# Tuning a minibinder against a Sel1 repeat protein

The target was a Sel1 repeat family protein from an unclassified Dorea, possibly a single domain of it: MEELLKLAEAGDTDAMYQLGRAYQFAKFDDAPDYEKAFFWYSKAAQLRHIEAMTSVADALSLGRGCKRDLEMAHVWYQEVYEIARSGR

The starting design was a 68-residue minibinder: SVIERVLALVERGESDEAKRLAEARLEEYRASEAPPSEEEMREIRILGLAAVALGAGDREMALRFLRQ

Folding the sequences together gives this model.
Amino acid sequence: MEELLKLAEAGDTDAMYQLGRAYQFAKFDDAPDYEKAFFWYSKAAQLRHIEAMTSVADALSLGRGCKRDLEMAHVWYQEVYEIARSGR
Amino acid sequence: SVIERVLALVERGESDEAKRLAEARLEEYRASEAPPSEEEMREIRILGLAAVALGAGDREMALRFLRQ
């Protein structure tokens, strides 16, 4: 955890995503922390990490760690689509 | 499943109907207060991506999302 946090705070996008997963799947604690998961996923998504962008959209669809907002979830799915189509 | 039905419609060239079906299913999830299961989350993700691709007229990307 401590090394991941240092990397994420230094701007390592993959580390941000991995922190989000660690909080979502309770890798550090007895229970998930969906608010912290959403926070770190959002930071990675703002830096265009594809899996994090999908995770933000999923969380918004659920209201998991955030206010449920399917309209905003579809905005993030749009961004994933645009990247996917440019790499085809 | 709804994914399979949407896929079949896209394969038949019925992209408008496919998009409507995907959007209707997503609306059911939006209206529900119950948290989705893991399988339902997968469905939301796939239909969300497929609906975006279909709205853009990108049949090939819609097929790629639906076939995963």

Every structure and outcome described here was computed, by predicting the complex and assessing its interface, and none was measured.

The site lay mostly on the target's helices. At one end, target Y81 was surrounded by binder V52, A53 and A56 from helix 3, D58 from the following loop, and M61 and F65 from helix 4. In the middle, binder L49 lay against target Y77 and V80. Farther along, binder M41 and R45 met a patch made of target T54, D58 and L62, while the end of binder helix 2 and its adjoining loop reached target L62, R68 and L70. Note that both chains had an aspartate numbered 58.

Each variant was compared with the template, meaning the best design up to that point.

## Around target Y77 and Y81

F65W, in binder helix 4, left the prediction essentially unchanged and was not kept. The phenylalanine had rested against target Y81, and the larger tryptophan ring reached both Y81 and A84. Meanwhile, binder M61 lost its contact with target R85, so the extra reach may have been offset next door.

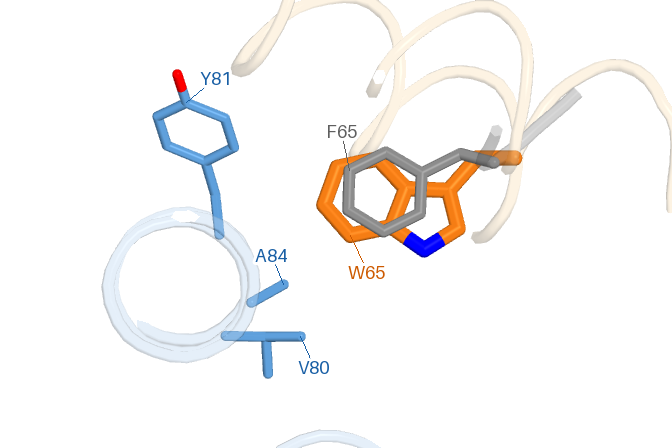
Binder F65W beside target V80, Y81 and A84, with the old side chain in gray, the new one in orange and target residues in blue. In every panel, a dashed line is a polar contact in that particular model; the description keeps to bonds found in a majority of the models.

A53Q + M61Q produced a large predicted loss. In the template, binder A53 sat against target Y81, and M61 stretched across target Y81, A84, R85 and R88. The variant could not be placed reliably on the target, so its new contacts are unknown. Polar amides may be poor substitutes for nonpolar groups beside an aromatic ring, but either mutation could have been responsible.

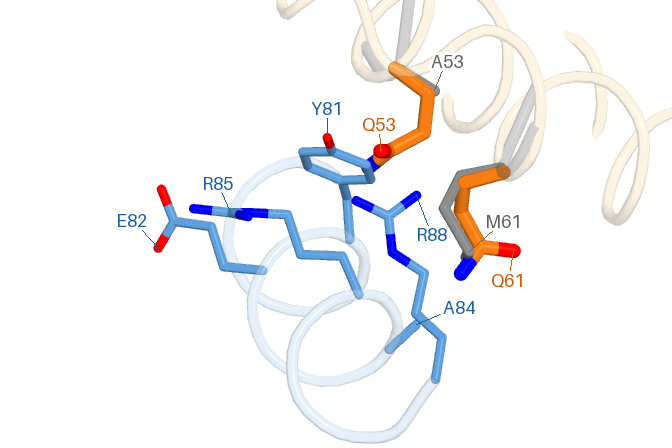
A53Q + M61Q laid onto the template's pose, with target Y81, E82, A84, R85 and R88.

With I44V + A53K, both in helix 3, the result was a predicted loss. Binder I44 had only grazed target S61 and Y77, whereas A53 was in direct contact with Y81. That makes the long, charged lysine the likelier culprit, although the mutations were not separated and the variant's position on the target was uncertain.

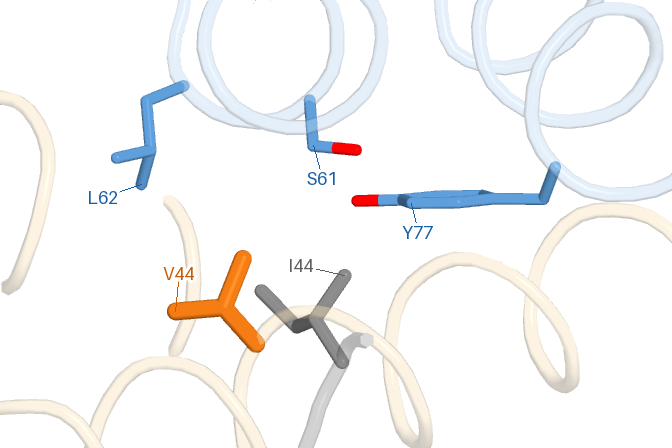
I44V with target S61, L62 and Y77.

L49M led to a large predicted loss. This helix 3 leucine had nestled against target Y77 and V80, and with methionine no dependable binding arrangement emerged. Both side chains are hydrophobic and similar in size, which suggests that shape mattered: branched leucine may fill this spot in a way that the more flexible, unbranched methionine cannot.

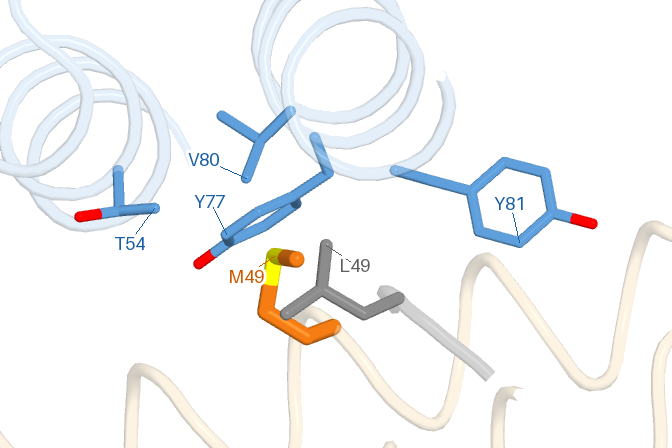
L49M among target T54, Y77, V80 and Y81.

The pair A53Q + E60L came out as a large predicted loss. Binder E60, in helix 4, had made only glancing contact with target R88, though leucine would remove any attraction between their charges. Glutamine at binder position 53 may have crowded target Y81 where alanine had fitted. The modelled complex was too uncertain to distinguish these explanations.

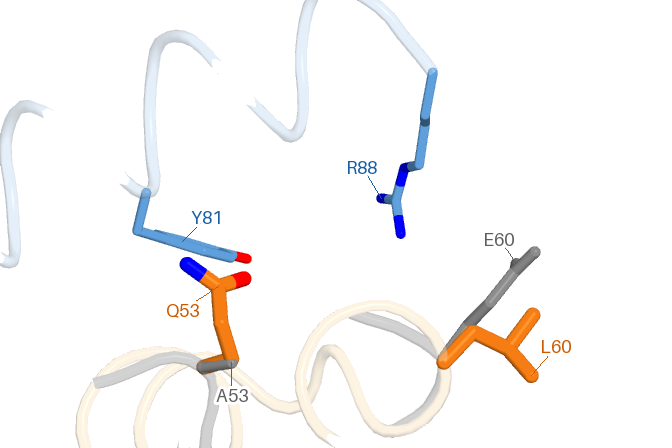
A53Q + E60L superimposed on the template's pose, beside target Y81 and R88.

For D58L, in the binder loop between helices 3 and 4, the predicted loss was large. The aspartate had lain against target Y81, hydrogen-bonded to it and formed a salt bridge with target R88. Leucine has a similar branched outline but can make neither polar interaction, which plausibly explains why the variant had no well-defined placement. Aspartate may also have helped shape the loop.

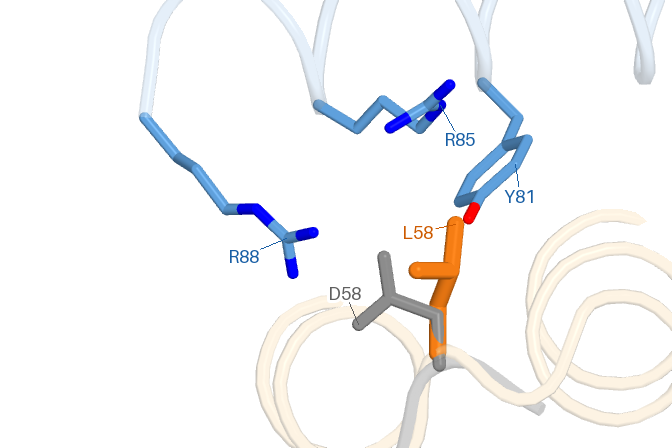
Binder D58L laid onto the template's pose, with target Y81, R85 and R88.

S32N + V52M brought a large predicted loss. Binder S32, in the loop after helix 2, had shared a backbone hydrogen bond with target R68, and V52 had fitted among target Y77, Q78 and Y81. Backbone bonds can often survive a side-chain swap, so suspicion falls more on replacing compact valine with long methionine. There was no trustworthy model of the complex to confirm this.

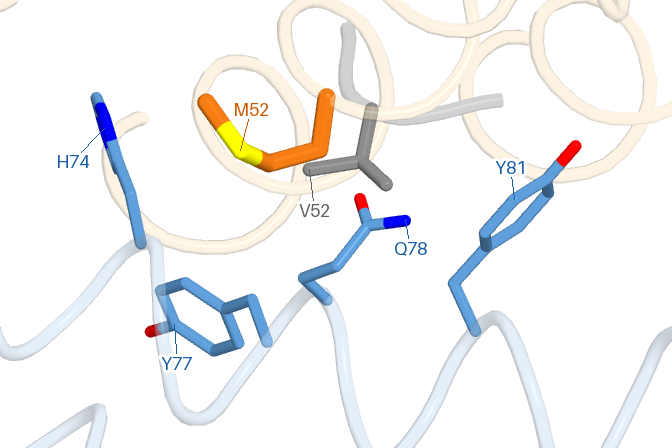
V52M with target H74, Y77, Q78 and Y81.

A56R + F65V ended in a large predicted loss. Both original binder residues had touched target Y81, one from helix 3 and the other from helix 4, and the variant's docking was unresolved. Arginine added bulk and charge on one side of the tyrosine, while valine took away an aromatic neighbor on another. Either could have spoiled the fit.

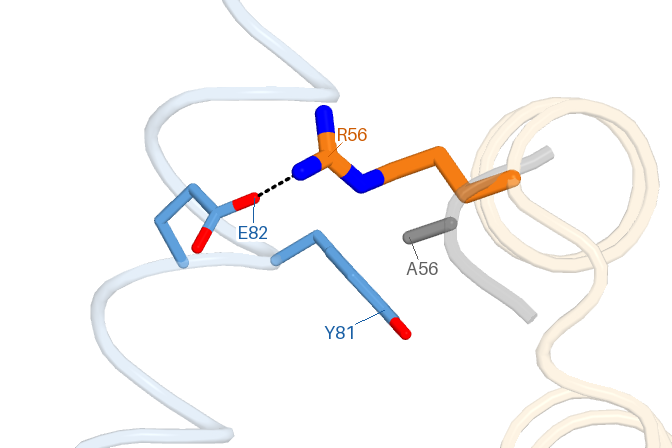
A56R next to target Y81 and E82.

F65A on its own caused a large predicted loss. Cutting the side chain back to a methyl group removed the ring that had met target Y81, and the binder no longer settled convincingly on the site. Since tryptophan had been tolerated here, the position seems to need a large side chain, probably an aromatic one.

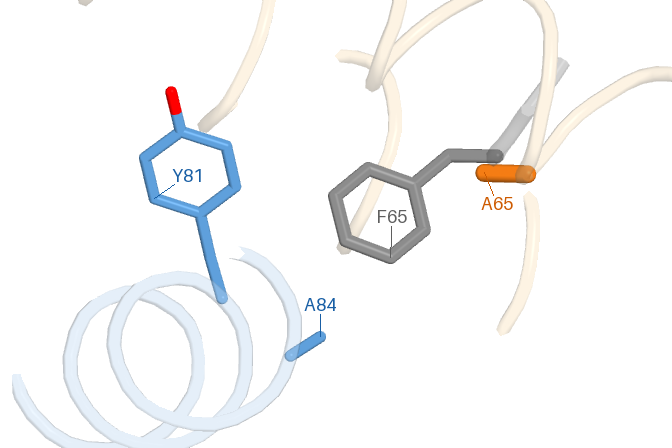
F65A beside target Y81 and A84.

## Along binder helix 3

R45F + D58N registered a large predicted loss. Binder R45 had leaned on target T54 and formed a salt bridge with target D58, while the binder's own D58 paired with target R88. The mutations removed the binder's charge from both pairings, although asparagine can still form hydrogen bonds. Neither was tried alone, and the variant's contacts could not be read with confidence.

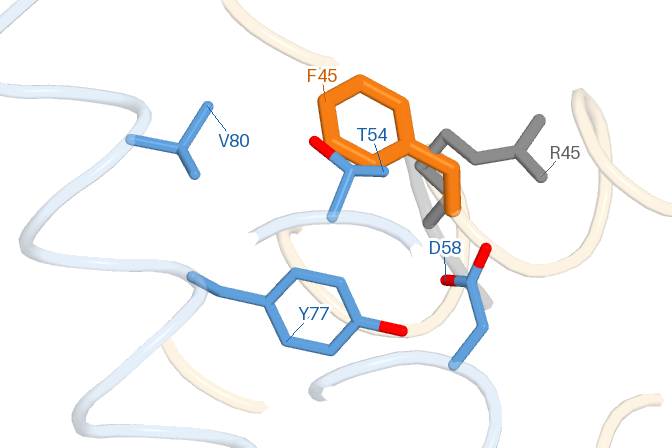
R45F with target T54, D58, Y77 and V80.

G48N gave a predicted gain and became the new template. The glycine had only brushed target H74 and Y77, whereas asparagine supplied a side chain that lay against Y77. It probably filled unused space between helix 3 and the target, and its small amide is a reasonable partner for tyrosine, which offers both a flat ring and a polar hydroxyl.

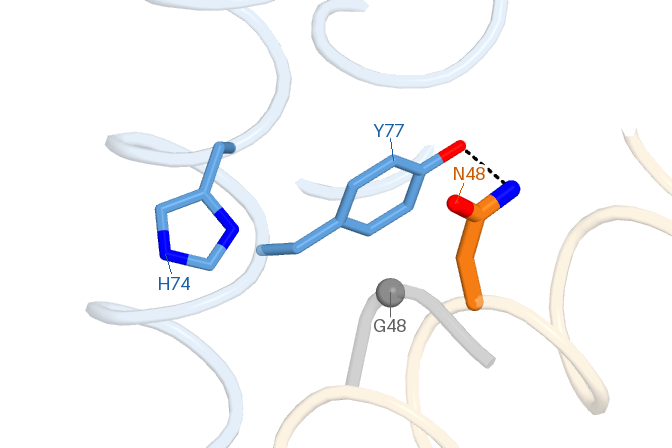
G48N facing target H74 and Y77.

A53Y, made on that template, resulted in a large predicted loss. Alanine's methyl group had been tucked against target Y81, and with tyrosine in its place the binding mode became unclear. This variant isolated position 53, and a simple lack of room would account for it as well as fitting the earlier variants with glutamine or lysine there.

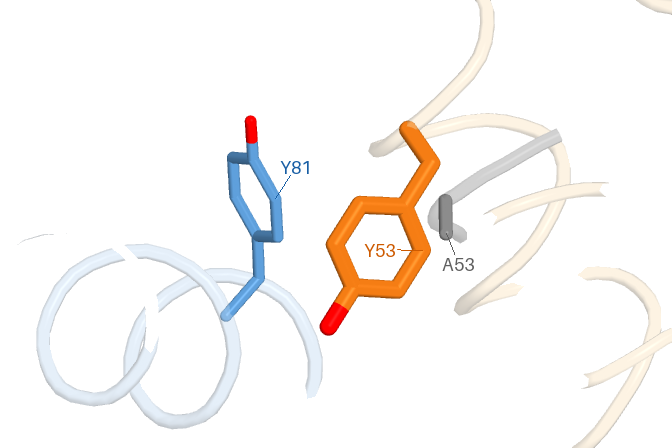
A53Y next to target Y81.

## Helix 4 and the binder's periphery

Y29R + R64A yielded a predicted gain, and both mutations were carried forward. Binder position 29, in helix 2, had no consistent target contact before or after, as its backbone hydrogen bond to target R68 in the starting design was no longer a stable feature. In helix 4, R64 had no lasting contact either, and A64 only skimmed target R88. Elsewhere, binder I44 came to rest against target L62.

These contacts do not really explain the gain. Removing a positive charge near target R88 may have eased repulsion, but neither mutation can be credited individually.

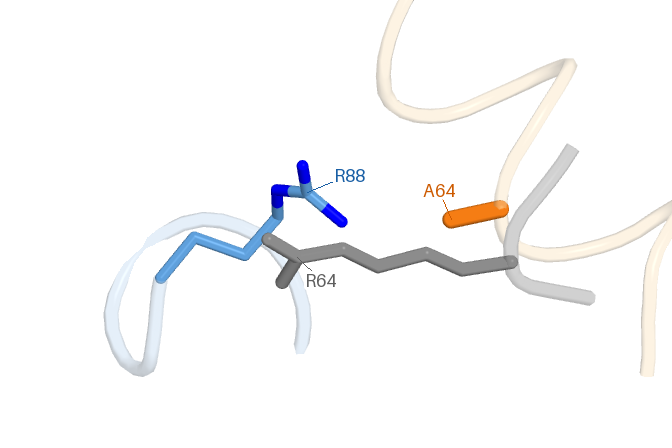
R64A near target R88.

From N48I + M61W came a large predicted loss. In the template, binder N48 by now hydrogen-bonded to target Y77 as well as lying against it, and isoleucine cannot make that bond. Binder M61 still spanned target Y81, A84, R85 and R88, a surface that a rigid tryptophan might follow less easily than a flexible methionine. With no reliable structure for the variant, both explanations remain open.

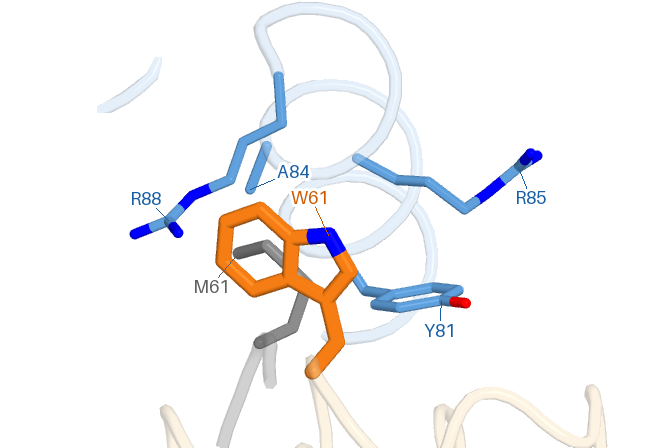
M61W with target Y81, A84, R85 and R88.

V2T, at the start of binder helix 1, was neutral in the prediction, and the template stayed as it was. Neither valine nor threonine made persistent contact with the target. Exchanging a methyl group for a hydroxyl away from the site apparently mattered little to the interface.

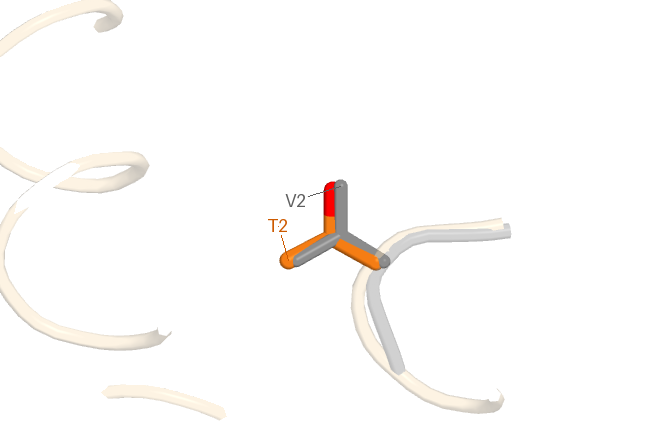
V2T, with no target residue close enough to be drawn.

## From target T54 across to Y81

R45G, in helix 3, delivered a large predicted gain and joined the template. The arginine's contact with target T54 and its salt bridge to target D58 gave way to only faint contact between glycine and those residues. Binder I44 also lost its contact with target L62. Nearer the start of the helix, however, binder E38 gained a salt bridge to target K27, and M41 gained contact with target F25.

One reading is that a bulky residue at position 45 had kept this end of the helix from settling against the target. That would also fit the loss with R45F + D58N, though its second mutation clouds the comparison. A salt bridge seen in a model can be worth less than the contacts that form once it is gone.

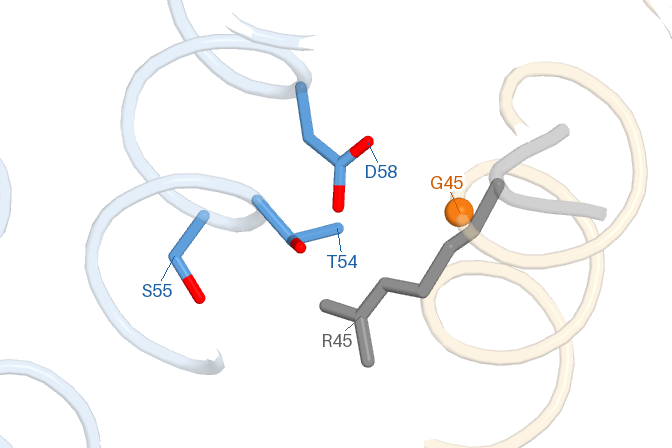
R45G opposite target T54, S55 and D58.

V52P + D58F showed a large predicted loss. Binder V52 had been touching target Q78 and Y81. Binder D58 still contacted and hydrogen-bonded to Y81, though its salt bridge to target R88 was absent from this template. Proline tends to disrupt a helix and phenylalanine cannot replace that hydrogen bond, so either might explain why no credible bound arrangement was found.

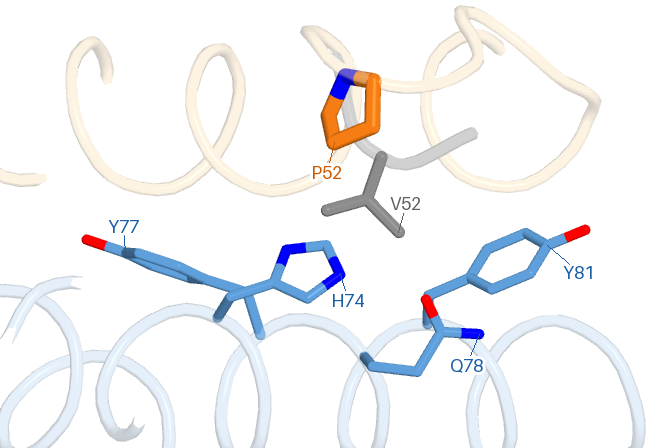
V52P laid onto the template's pose, with target H74, Y77, Q78 and Y81.

## The interface as a whole

The best design carried Y29R + R45G + G48N + R64A, a large predicted gain over the start, and its interface was modelled with confidence.

Its sequence was: SVIERVLALVERGESDEAKRLAEARLEERRASEAPPSEEEMREIGILNLAAVALGAGDREMALAFLRQ

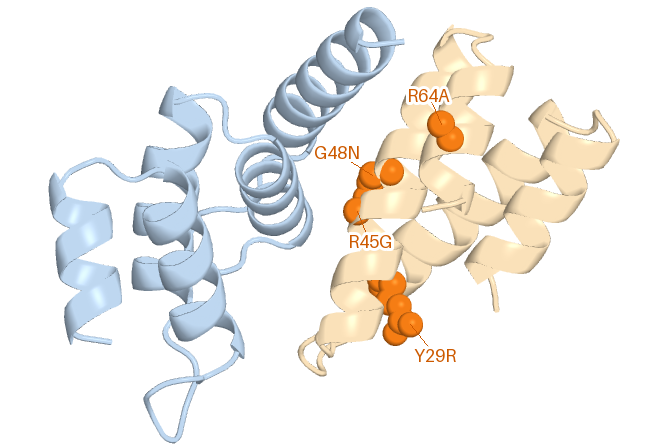
The final complex, with the target in pale blue, the binder in pale orange and the side chains that differ from the start as orange spheres.

The predictions favor a binder that fits closely around target Y81. That means compact nonpolar residues at binder V52, A53 and A56, a hydrogen-bonding aspartate at 58, a flexible methionine at 61 and a large aromatic at 65. The evidence is most direct for positions 53, 58 and 65, which were each mutated alone. At target Y77, the favored partners are a leucine at binder position 49 and a small polar amide at 48.

Toward the other end of the site, the predictions prefer glycine to arginine at binder position 45. In the final model, acidic binder E38 paired with target R21 and K27 and touched F25, while hydrophobic M41 lay across target F25, D58 and L62. Binder P36 against target L62, and binder R30 against target R68 and L70, completed that edge.

The changes to avoid, by these predictions, are added bulk at binder position 53, a hydrophobic replacement at 58, a small side chain at 65, and even the seemingly mild swap of leucine for methionine at 49.